Nanobody design against anhydro-N-acetylmuramic acid kinase from Clostridia

Target sequence: MYPQMEILETQNCILRPITLDDVDDLYEYYSKPDVVKFLPIKVHKTPSDTTRFIKSFFINNYERGRIGHYAVLLKNQNKVIGNVGFNNISQNATNGEIGICLNPDFWGNNLAYELTEVLLQYGFNKLNLNYIYAITYNDNIYSKRYLEKLNFTHNNDFVKRFKNLNNKTVKCNKFVLYRNDYTK

Starting nanobody, numbered sequentially along the chain: EVQLVESGGGLVQAGDSLRLSCTASGRALYNDVVAWFRQAPGKEREFVSVILQKKRVTDYADSVRGRFSISADSAKNTVYLQMNSLKPEDTAVYYCAVGELTLSFRFDKPEEYDHWGQGTQVTVSS

The two are predicted to dock like this:
Amino acid sequence: MYPQMEILETQNCILRPITLDDVDDLYEYYSKPDVVKFLPIKVHKTPSDTTRFIKSFFINNYERGRIGHYAVLLKNQNKVIGNVGFNNISQNATNGEIGICLNPDFWGNNLAYELTEVLLQYGFNKLNLNYIYAITYNDNIYSKRYLEKLNFTHNNDFVKRFKNLNNKTVKCNKFVLYRNDYTK
Amino acid sequence: EVQLVESGGGLVQAGDSLRLSCTASGRALYNDVVAWFRQAPGKEREFVSVILQKKRVTDYADSVRGRFSISADSAKNTVYLQMNSLKPEDTAVYYCAVGELTLSFRFDKPEEYDHWGQGTQVTVSS
């Protein structure tokens, strides 16, 4: 049990820590090229790839006492349909980066808004962050429109090189929401 | 008829541990929201911990996080609350409650739960 990982709840979802029992549900979407198209992640070819990913990027953060990502469960189904949470929280606890990845079978504007809203509420109201940000690929028009609709503002552009993708370079956009601009 | 029976309460000293049990009859706890609440004299009933076995969800009130642990044995239809590092402010009657998960279910609200045990007294002396 990871006491820093407080359960989060939305109207339709429960957000809990990711476990190794979630491998098959996560593999279902991480094995799809469309899911990783705008993420610095290679598509998963076997469930073993997903097991290593869960251990390295989710469980390792929990074991270090960090607040990381959550498995997203619909209340009316016994299925993990995505993962959302903080990719990073600064050491002085003043800001954090959020991320979202949903199984394409469950893509919809309302679900992503619902999930991001609970992260904003938690980050600003419980964690007392001064600002929350997200980083998107420049080509991800949906994410950019989505973040702007949530009152994030475009902060800056940059190019990032991803060693895990054979040094592929990608244009990225940083979007920021400050506490003073958060109305909920 | 659904019945919830709590056990394991008692009188202990600060710093001690206790383990509470909640055993159900007439209803399988595996598929339900099962929670522990507590009520100190003169106070309202307050949320302590929740478990959803099938979904692998557990959570705790901030006042007990890190000290208490909730678990279950589905074969015995029993939910447990392990209470470590007990403090005098943990003194209360502890209740087990069960409810059916619906949309907008709020784990910390007593009105969401449809069956309650009789409670077991926990007293922590300094």
């Amino acid at each position: 049990m990871y006491p820093q990982m407080e359960i989060l709840e939305t109207q339709n979802c429960i957000l809990r820590p990711i476990t190794l029992d979630d491998v098959d549900d996560l593999y279902e979407y991480y094995s799809k090229p469309d899911v990783v198209k705008f993420l610095p992640i290679k598509v998963h070819k076997t469930p073993s790839d997903t097991t290593r990913f869960i251990k390295s990027f989710f469980i390792n953060n929990y074991e270090r006492g960090r607040i990381g990502h959550y498995a997203v469960l619909l209340k009316n189904q016994n299925k993990v349909i995505g993962n959302v949470g903080f990719n990073n929280i600064s050491q002085n606890a003043t800001n954090g980066e959020i991320g979202i990845c949903l199984n394409p079978d469950f893509w919809g504007n309302n679900l992503a808004y619902e999930l991001t809203e609970v992260l904003l509420q938690y980050g600003f109201n419980k964690l007392n962050l001064n600002y929350i940000y997200a980083i998107t690929y420049n080509d991800n028009i949906y994410s950019k429109r989505y973040l702007e609709k949530l009152n994030f503002t475009h902060n800056n552009d940059f190019v990032k090189r991803f060693k895990n993708l054979n040094n592929k370079t990608v244009k990225c956009n940083k979007f920021v929401l400050y506490r003073n601009d958060y109305t909920k | 008829e659904v019945q919830l029976v709590e056990s394991g309460g008692g009188l202990v000293q600060a710093g001690d541990s206790l383990r509470l049990s909640c055993t159900a009859s007439g209803r399988a706890l595996y598929n339900d929201v099962v929670a522990w609440f507590r009520q100190a004299p003169g106070k309202e009933r307050e949320f302590v911990s929740v478990i959803l076995q099938k979904k692998r969800v557990t959570d705790y009130a901030d006042s007990v996080r890190g000290r208490f642990s909730i678990s279950a044995d589905s074969a015995k239809n029993t939910v447990y609350l392990q209470m470590n590092s007990l403090k005098p402010e943990d003194t209360a009657v502890y209740y087990c409650a069960v409810g059916e998960l619906t949309l907008s279910f709020r784990f910390d609200k007593p009105e969401e739960y449809d069956h309650w045990g009789q409670g077991t007294q926990v007293t922590v002396s300094s």

All structures and binding outcomes here were computed by a model, not measured.

Round 1. Binder Arg106, in CDR3, was changed to Asn. The arginine had only grazed target Glu9. Modelled in complex with the target, the variant was seemingly a weaker binder than the starting design, which remained the baseline. It had no reliable pose from which to read contacts. A positive charge near the acidic Glu9 may have helped even without close contact.

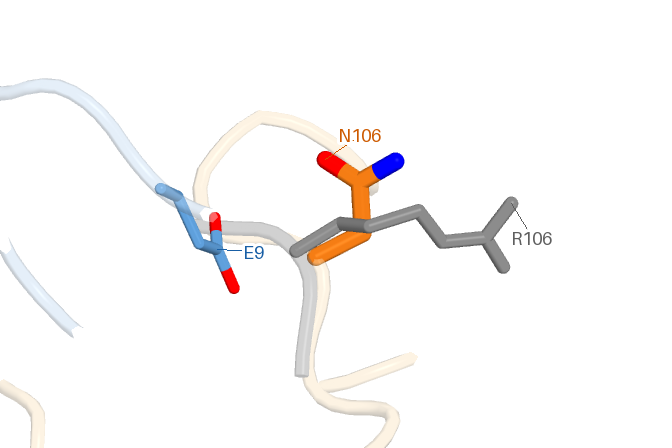
Binder Arg106 to Asn beside target Glu9, with the old side chain in gray, the new one in orange and the target in blue. Only one of the repeated predictions is pictured each time, with dashes for its possible hydrogen bonds; the discussion ignores those that don't recur across predictions.

Round 2. Binder Phe107, in CDR3, was changed to Leu. Its ring had rested against target Glu9 and Ile14. Applied to the baseline, the change was predicted to favor binding strongly, and the variant became the new baseline. Leu107 kept those contacts and added a backbone hydrogen bond to Glu9. Binder Ser104 gained a hydrogen bond to target Gln11, and the backbone of binder Phe105 gained one to target Lys75, although binder Leu103 no longer packed against that lysine. The smaller, still hydrophobic side chain probably let the loop settle into better hydrogen-bonding positions.

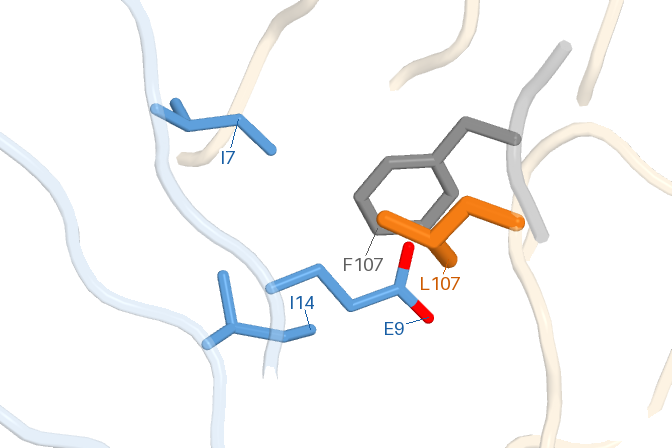
Binder Phe107 to Leu, with target Ile7, Glu9 and Ile14.

Round 3. Two CDR2 changes were made: Lys55 to Leu and Asp59 to Thr. Lys55 had hydrogen-bonded to the backbone of target Leu74 and Gln77, lain against target Lys75, and bonded to target Arg16 through its own backbone. Asp59 had touched target Ile7. Relative to the baseline, the pair was likely very detrimental to binding and was dropped. The model could not place the variant with confidence. Leucine cannot donate side-chain hydrogen bonds as lysine does, a plausible cause, though the effects of the two changes could not be separated.

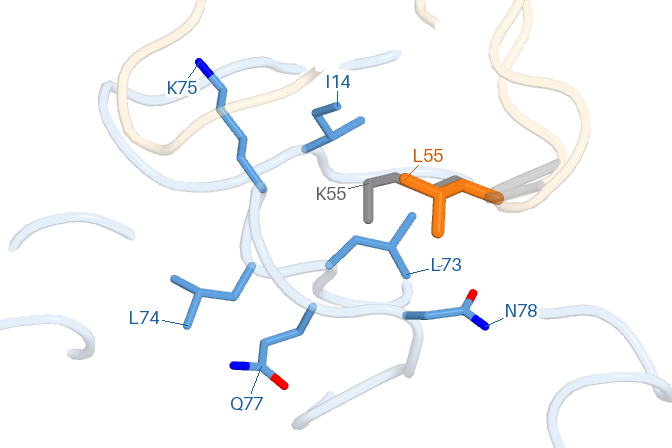
Binder Lys55 to Leu, with target residues including Leu74, Lys75 and Gln77.

Round 4. Binder Arg106, which in the current baseline formed a salt bridge with target Glu9, was changed to Lys. In the modelled complex, the variant seemed no different as a binder, so the baseline stood. Lys106 only brushed Glu9. Taken with the asparagine result, this suggested that a nearby positive charge mattered more than a well-formed salt bridge.

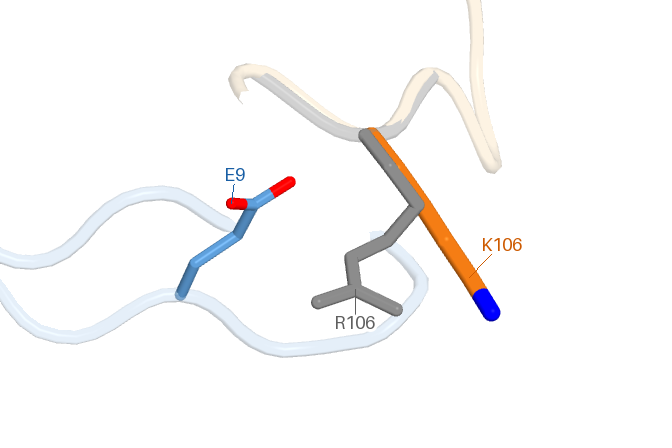
Binder Arg106 to Lys, with target Glu9.

Round 5. Binder Val57 in CDR2 was changed to Trp, and Leu107 to Lys. Val57 had nestled against target Ile7, Ile14 and Arg16, while Leu107 had contacted Glu9 and Ile14. Applied to the baseline, these changes were predicted to disfavor binding strongly and were not kept. No dependable pose emerged. Tryptophan may have been too bulky for the valine's place, and lysine brought a charge toward the hydrophobic Ile14. Either could have been responsible.

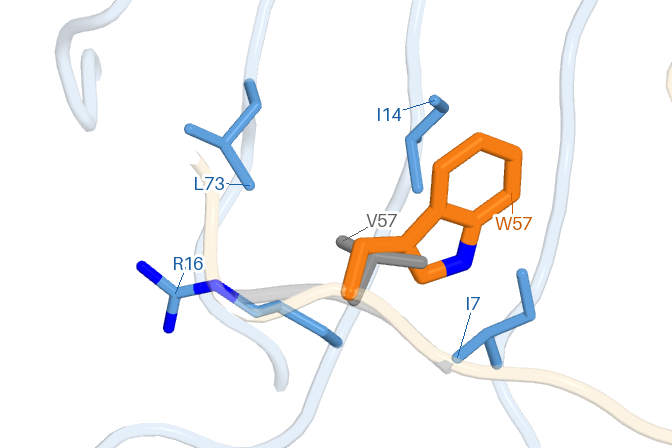
Binder Val57 to Trp, overlaid on the earlier design's pose, with target Ile7, Ile14, Arg16 and Leu73.

Round 6. Binder Leu107, which lay against target Glu9 and Ile14, was changed to Ile. This was likely detrimental to binding relative to the baseline, and leucine stayed. Ile107 preserved the packing and backbone hydrogen bond with Glu9 but lost Ile14. Isoleucine branches closer to the backbone than leucine, which may have shortened its reach in this particular design.

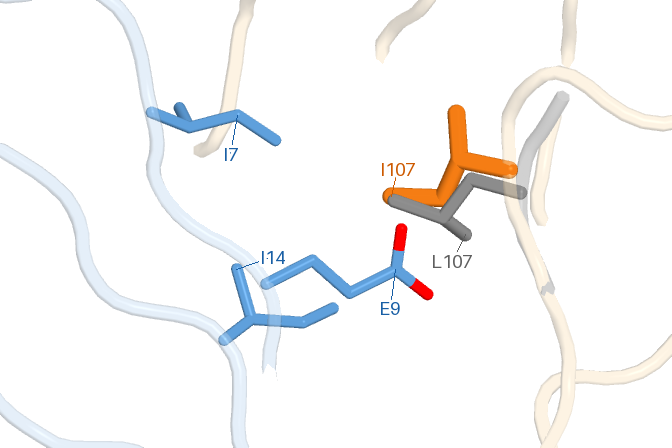
Binder Leu107 to Ile, with target Ile7, Glu9 and Ile14.

Round 7. Binder Lys55 was changed to Arg, and Val57 to Leu. The lysine had bonded to the target backbone at Leu74 and Gln77, and the valine had sat against target Ile7, Ile14 and Arg16. Modelled with the target, the variant appeared to be a much weaker binder and was set aside. Its position on the target was uncertain. Both changes preserved chemical character while adding size, so this part of CDR2 may have had little spare room, though neither change was tested alone.

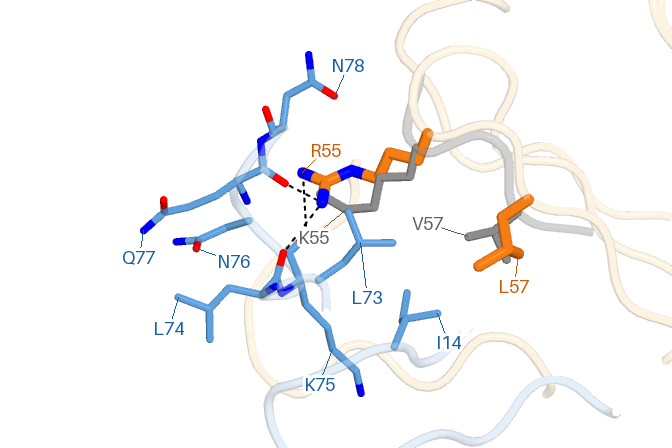
Binder Lys55 to Arg and Val57 to Leu, with target Ile14 and the stretch from Leu73 to Asn78.

Round 8. Binder Leu52 in CDR2 was changed to Lys, and Leu101 in CDR3 to Asp. Leu52 had made slight contact with target Ile14, and Leu101 had leaned on target Lys75. The pair was computed to disfavor binding heavily, leaving the baseline as it was. The variant could not be docked convincingly. Although aspartate might in principle pair with Lys75, both changes replaced hydrophobic side chains with charges that are costly to bury. Which mattered more was unresolved.

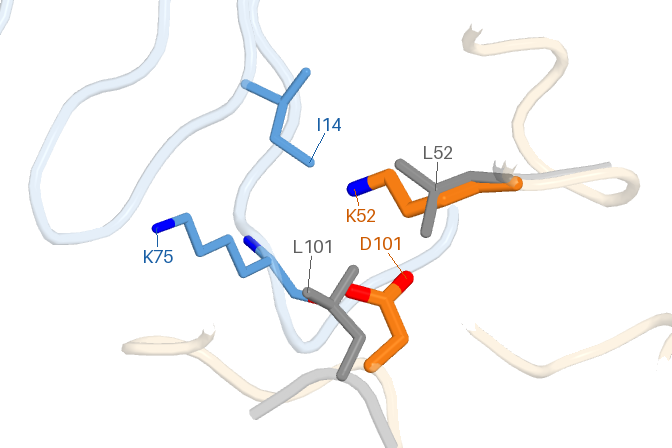
Binder Leu52 to Lys and Leu101 to Asp, overlaid on the earlier design's pose, with target Ile14 and Lys75.

Round 9. Binder Ala28 in CDR1 was changed to Thr, and Asp59 to Gly. Ala28 had no persistent target contact, while Asp59 had rested on target Ile7. Relative to the baseline, the pair was likely beneficial for binding, and both changes were carried forward. Thr28 also made no lasting contact, and Gly59 hardly reached Ile7. Binder Leu101 gained packing against target Ile14. Like charges also drew closer: binder Arg65 to target Lys126, and binder Asp108 to target Glu9. Removing an acidic side chain beside the hydrophobic Ile7 may have eased the fit, but the gain could not be assigned to either change.

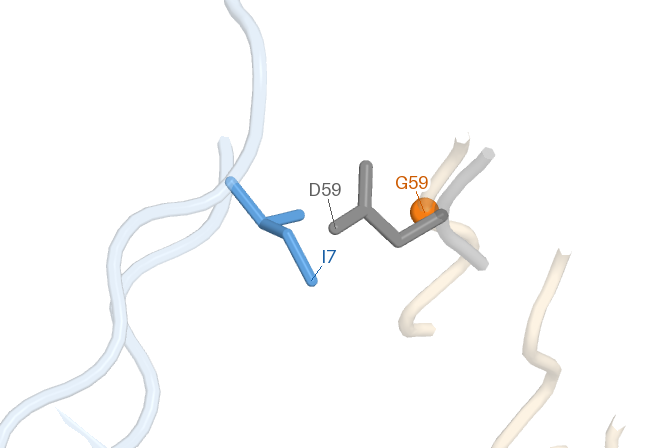
Binder Asp59 to Gly, with target Ile7.

Round 10. Binder Glu112, a CDR3 residue with no steady hold on the target, was changed to Asp. The modelled variant was seemingly no better or worse as a binder and was not adopted. Asp112 likewise made no stable contact. Shortening a side chain outside the interface while keeping its charge presumably altered little.

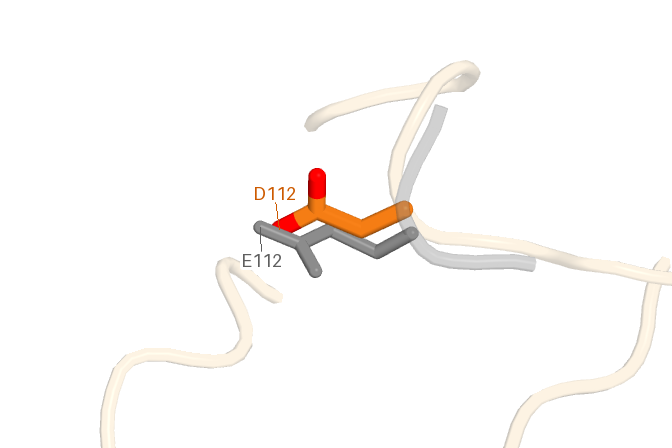
Binder Glu112 to Asp, with no target residue near enough to be drawn.

Round 11. Binder Val34 in CDR1 was changed to Thr, and Arg106 to Lys. Val34 had no consistent target contact, and Arg106 now only skimmed target Glu9, Thr10, Gln11 and Lys75. Applied to the baseline, the pair was predicted to be binding-neutral and was not retained. Thr34 did not engage the target, and Lys106 kept just a light touch on Glu9. As in round 4, lysine appeared to be an adequate substitute.

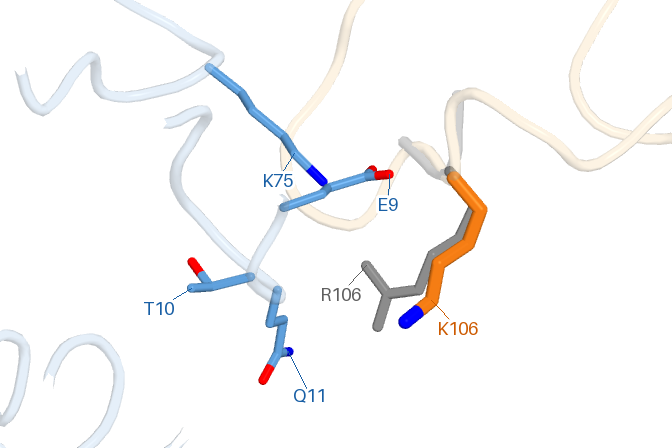
Binder Arg106 to Lys, with target Glu9, Thr10, Gln11 and Lys75.

Round 12. Binder Leu103, in CDR3, was changed to Ser. The leucine had packed against target Asn12 and Asn76. Compared with the baseline, the change was likely highly detrimental to binding, and it was discarded. The model found no trustworthy pose. Serine is too short to cover the same surface, which may have loosened the loop's hold, at least with the neighboring residues as they then were.

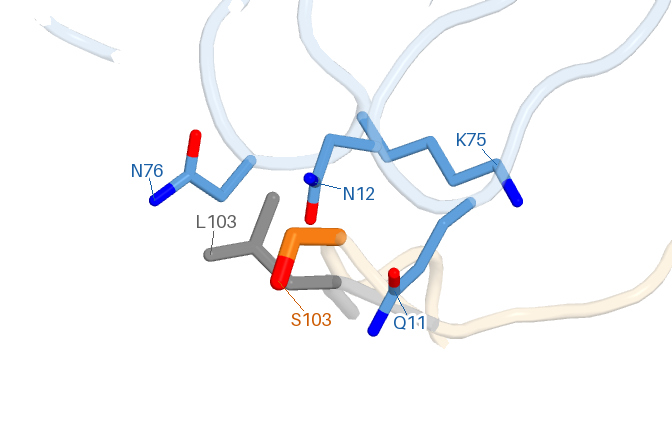
Binder Leu103 to Ser, overlaid on the earlier design's pose, with target Gln11, Asn12, Lys75 and Asn76.

Round 13. Binder Gly59, in marginal contact with target Ile7, was changed to Arg. Modelled in complex, the variant seemed a weaker binder, so glycine stayed. Arg59 packed against Ile7 and formed a salt bridge with target Glu9, but binder Val57 lost its packing on Ile7 and binder Leu101 lost its packing on Ile14. The long side chain probably displaced hydrophobic contacts that were worth more than the new salt bridge.

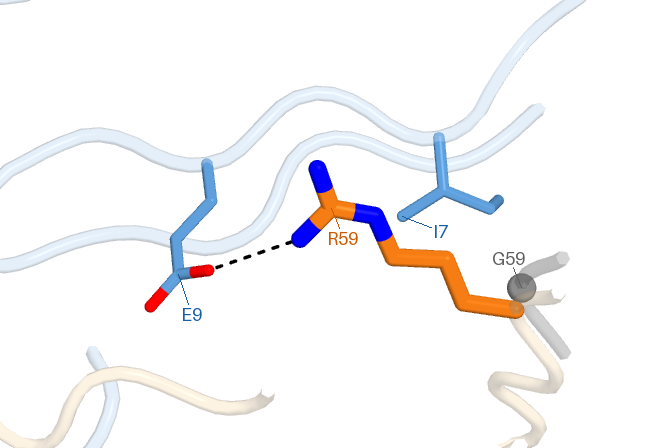
Binder Gly59 to Arg, with target Ile7 and Glu9.

Round 14. Binder Leu103 to Ser was combined with Arg106 to Lys. Leu103 had lain against target Asn12 and Asn76, and Arg106 had lightly touched target Glu9, Thr10, Gln11 and Lys75. Together the changes were computed to be binding-neutral, and the baseline was kept. Ser103 made only faint contact with target Gln11, Asn12, Lys75 and Asn76, and Lys106 with Glu9. Binder Ser104 also lost its hydrogen bonds to Gln11. These contacts did not explain why serine was tolerated here after the large predicted loss in round 12, so Leu103 could not be called indispensable.

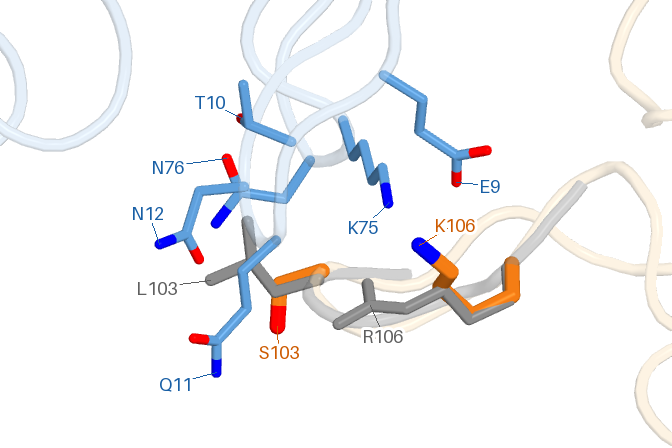
Binder Leu103 to Ser and Arg106 to Lys, with target residues Glu9 to Asn12, Lys75 and Asn76.

Round 15. Binder Leu107 was again changed to Ile, now with Thr28 and Gly59 present. The leucine had packed against target Glu9 and Ile14 and made a backbone hydrogen bond to Glu9. The change was likely neutral for binding relative to the baseline and was not taken up. Unlike in round 6, Ile107 kept all those contacts. This suggested that reaching Ile14 mattered more than which of the two side chains did so.

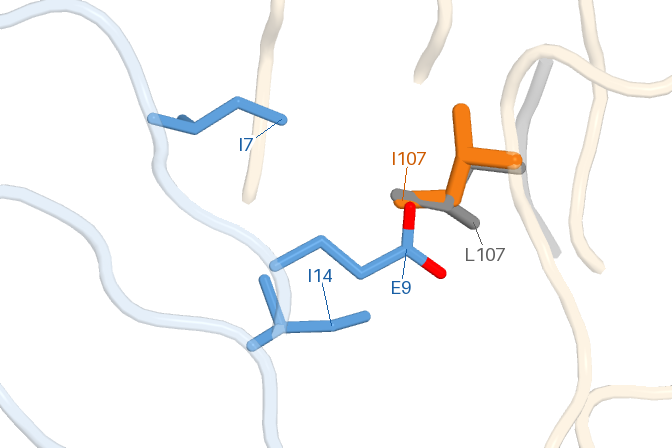
Binder Leu107 to Ile, with target Ile7, Glu9 and Ile14.

Round 16. Binder Lys55 was changed to Met. The lysine had lain along target Leu73 and Lys75 and hydrogen-bonded to Arg16 and the backbone of Leu74 and Gln77. In complex with the target, the variant was predicted to be a far weaker binder and was rejected. It gave no credible pose. Methionine resembles lysine's flexible stem but lacks its charged amino tip, so the bonds from that tip to the target backbone were probably important.

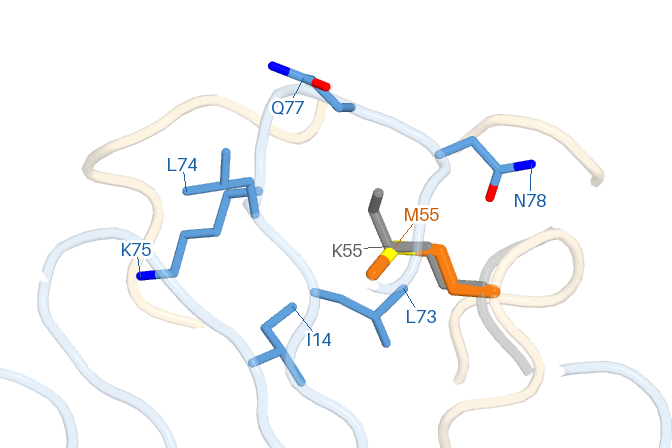
Binder Lys55 to Met, overlaid on the earlier design's pose, with target residues including Leu73, Leu74, Lys75 and Gln77.

The best design was the baseline from round 9, carrying Ala28 to Thr, Asp59 to Gly and Phe107 to Leu. It had a confidently modelled interface and was predicted to bind far better than the starting nanobody.

Final sequence: EVQLVESGGGLVQAGDSLRLSCTASGRTLYNDVVAWFRQAPGKEREFVSVILQKKRVTGYADSVRGRFSISADSAKNTVYLQMNSLKPEDTAVYYCAVGELTLSFRLDKPEEYDHWGQGTQVTVSS

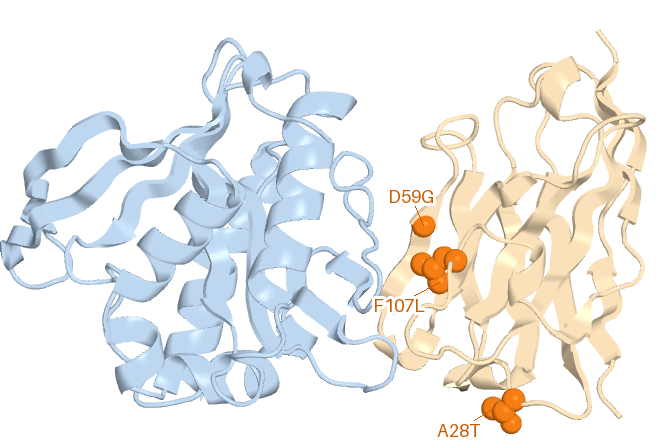
The final complex, with the target in pale blue, the binder in pale orange and the side chains that differ from the start as orange spheres.

Overall, the predictions favored a binder that covered target Ile7 and Ile14 with modest hydrophobic side chains and hydrogen-bonded to the nearby loops. In CDR2, that meant Lys55 reaching the target backbone at Leu74 and Gln77, Val57 against the isoleucines, and glycine at 59. Binder Arg56 formed salt bridges with target Asp21 and Asp22, and framework residues Asp62 and Arg65 paired with target Lys126 and Glu6, though none of these was varied.

In CDR3, the predictions favored leucine over phenylalanine at 107, with isoleucine matching it only when it still reached target Ile14. Leu101 packed against target Ile14 and Lys75, while Ser104 and the Phe105 backbone hydrogen-bonded to target Gln11 and Lys75. Position 106 suited either arginine or lysine, and leucine was the safer choice at 103. The predictions argued against replacing Lys55, removing the charge at 106, or putting arginine at 59. On the weaker evidence of paired changes, they also argued against enlarging Val57 or introducing charges at 52, 101 and 107.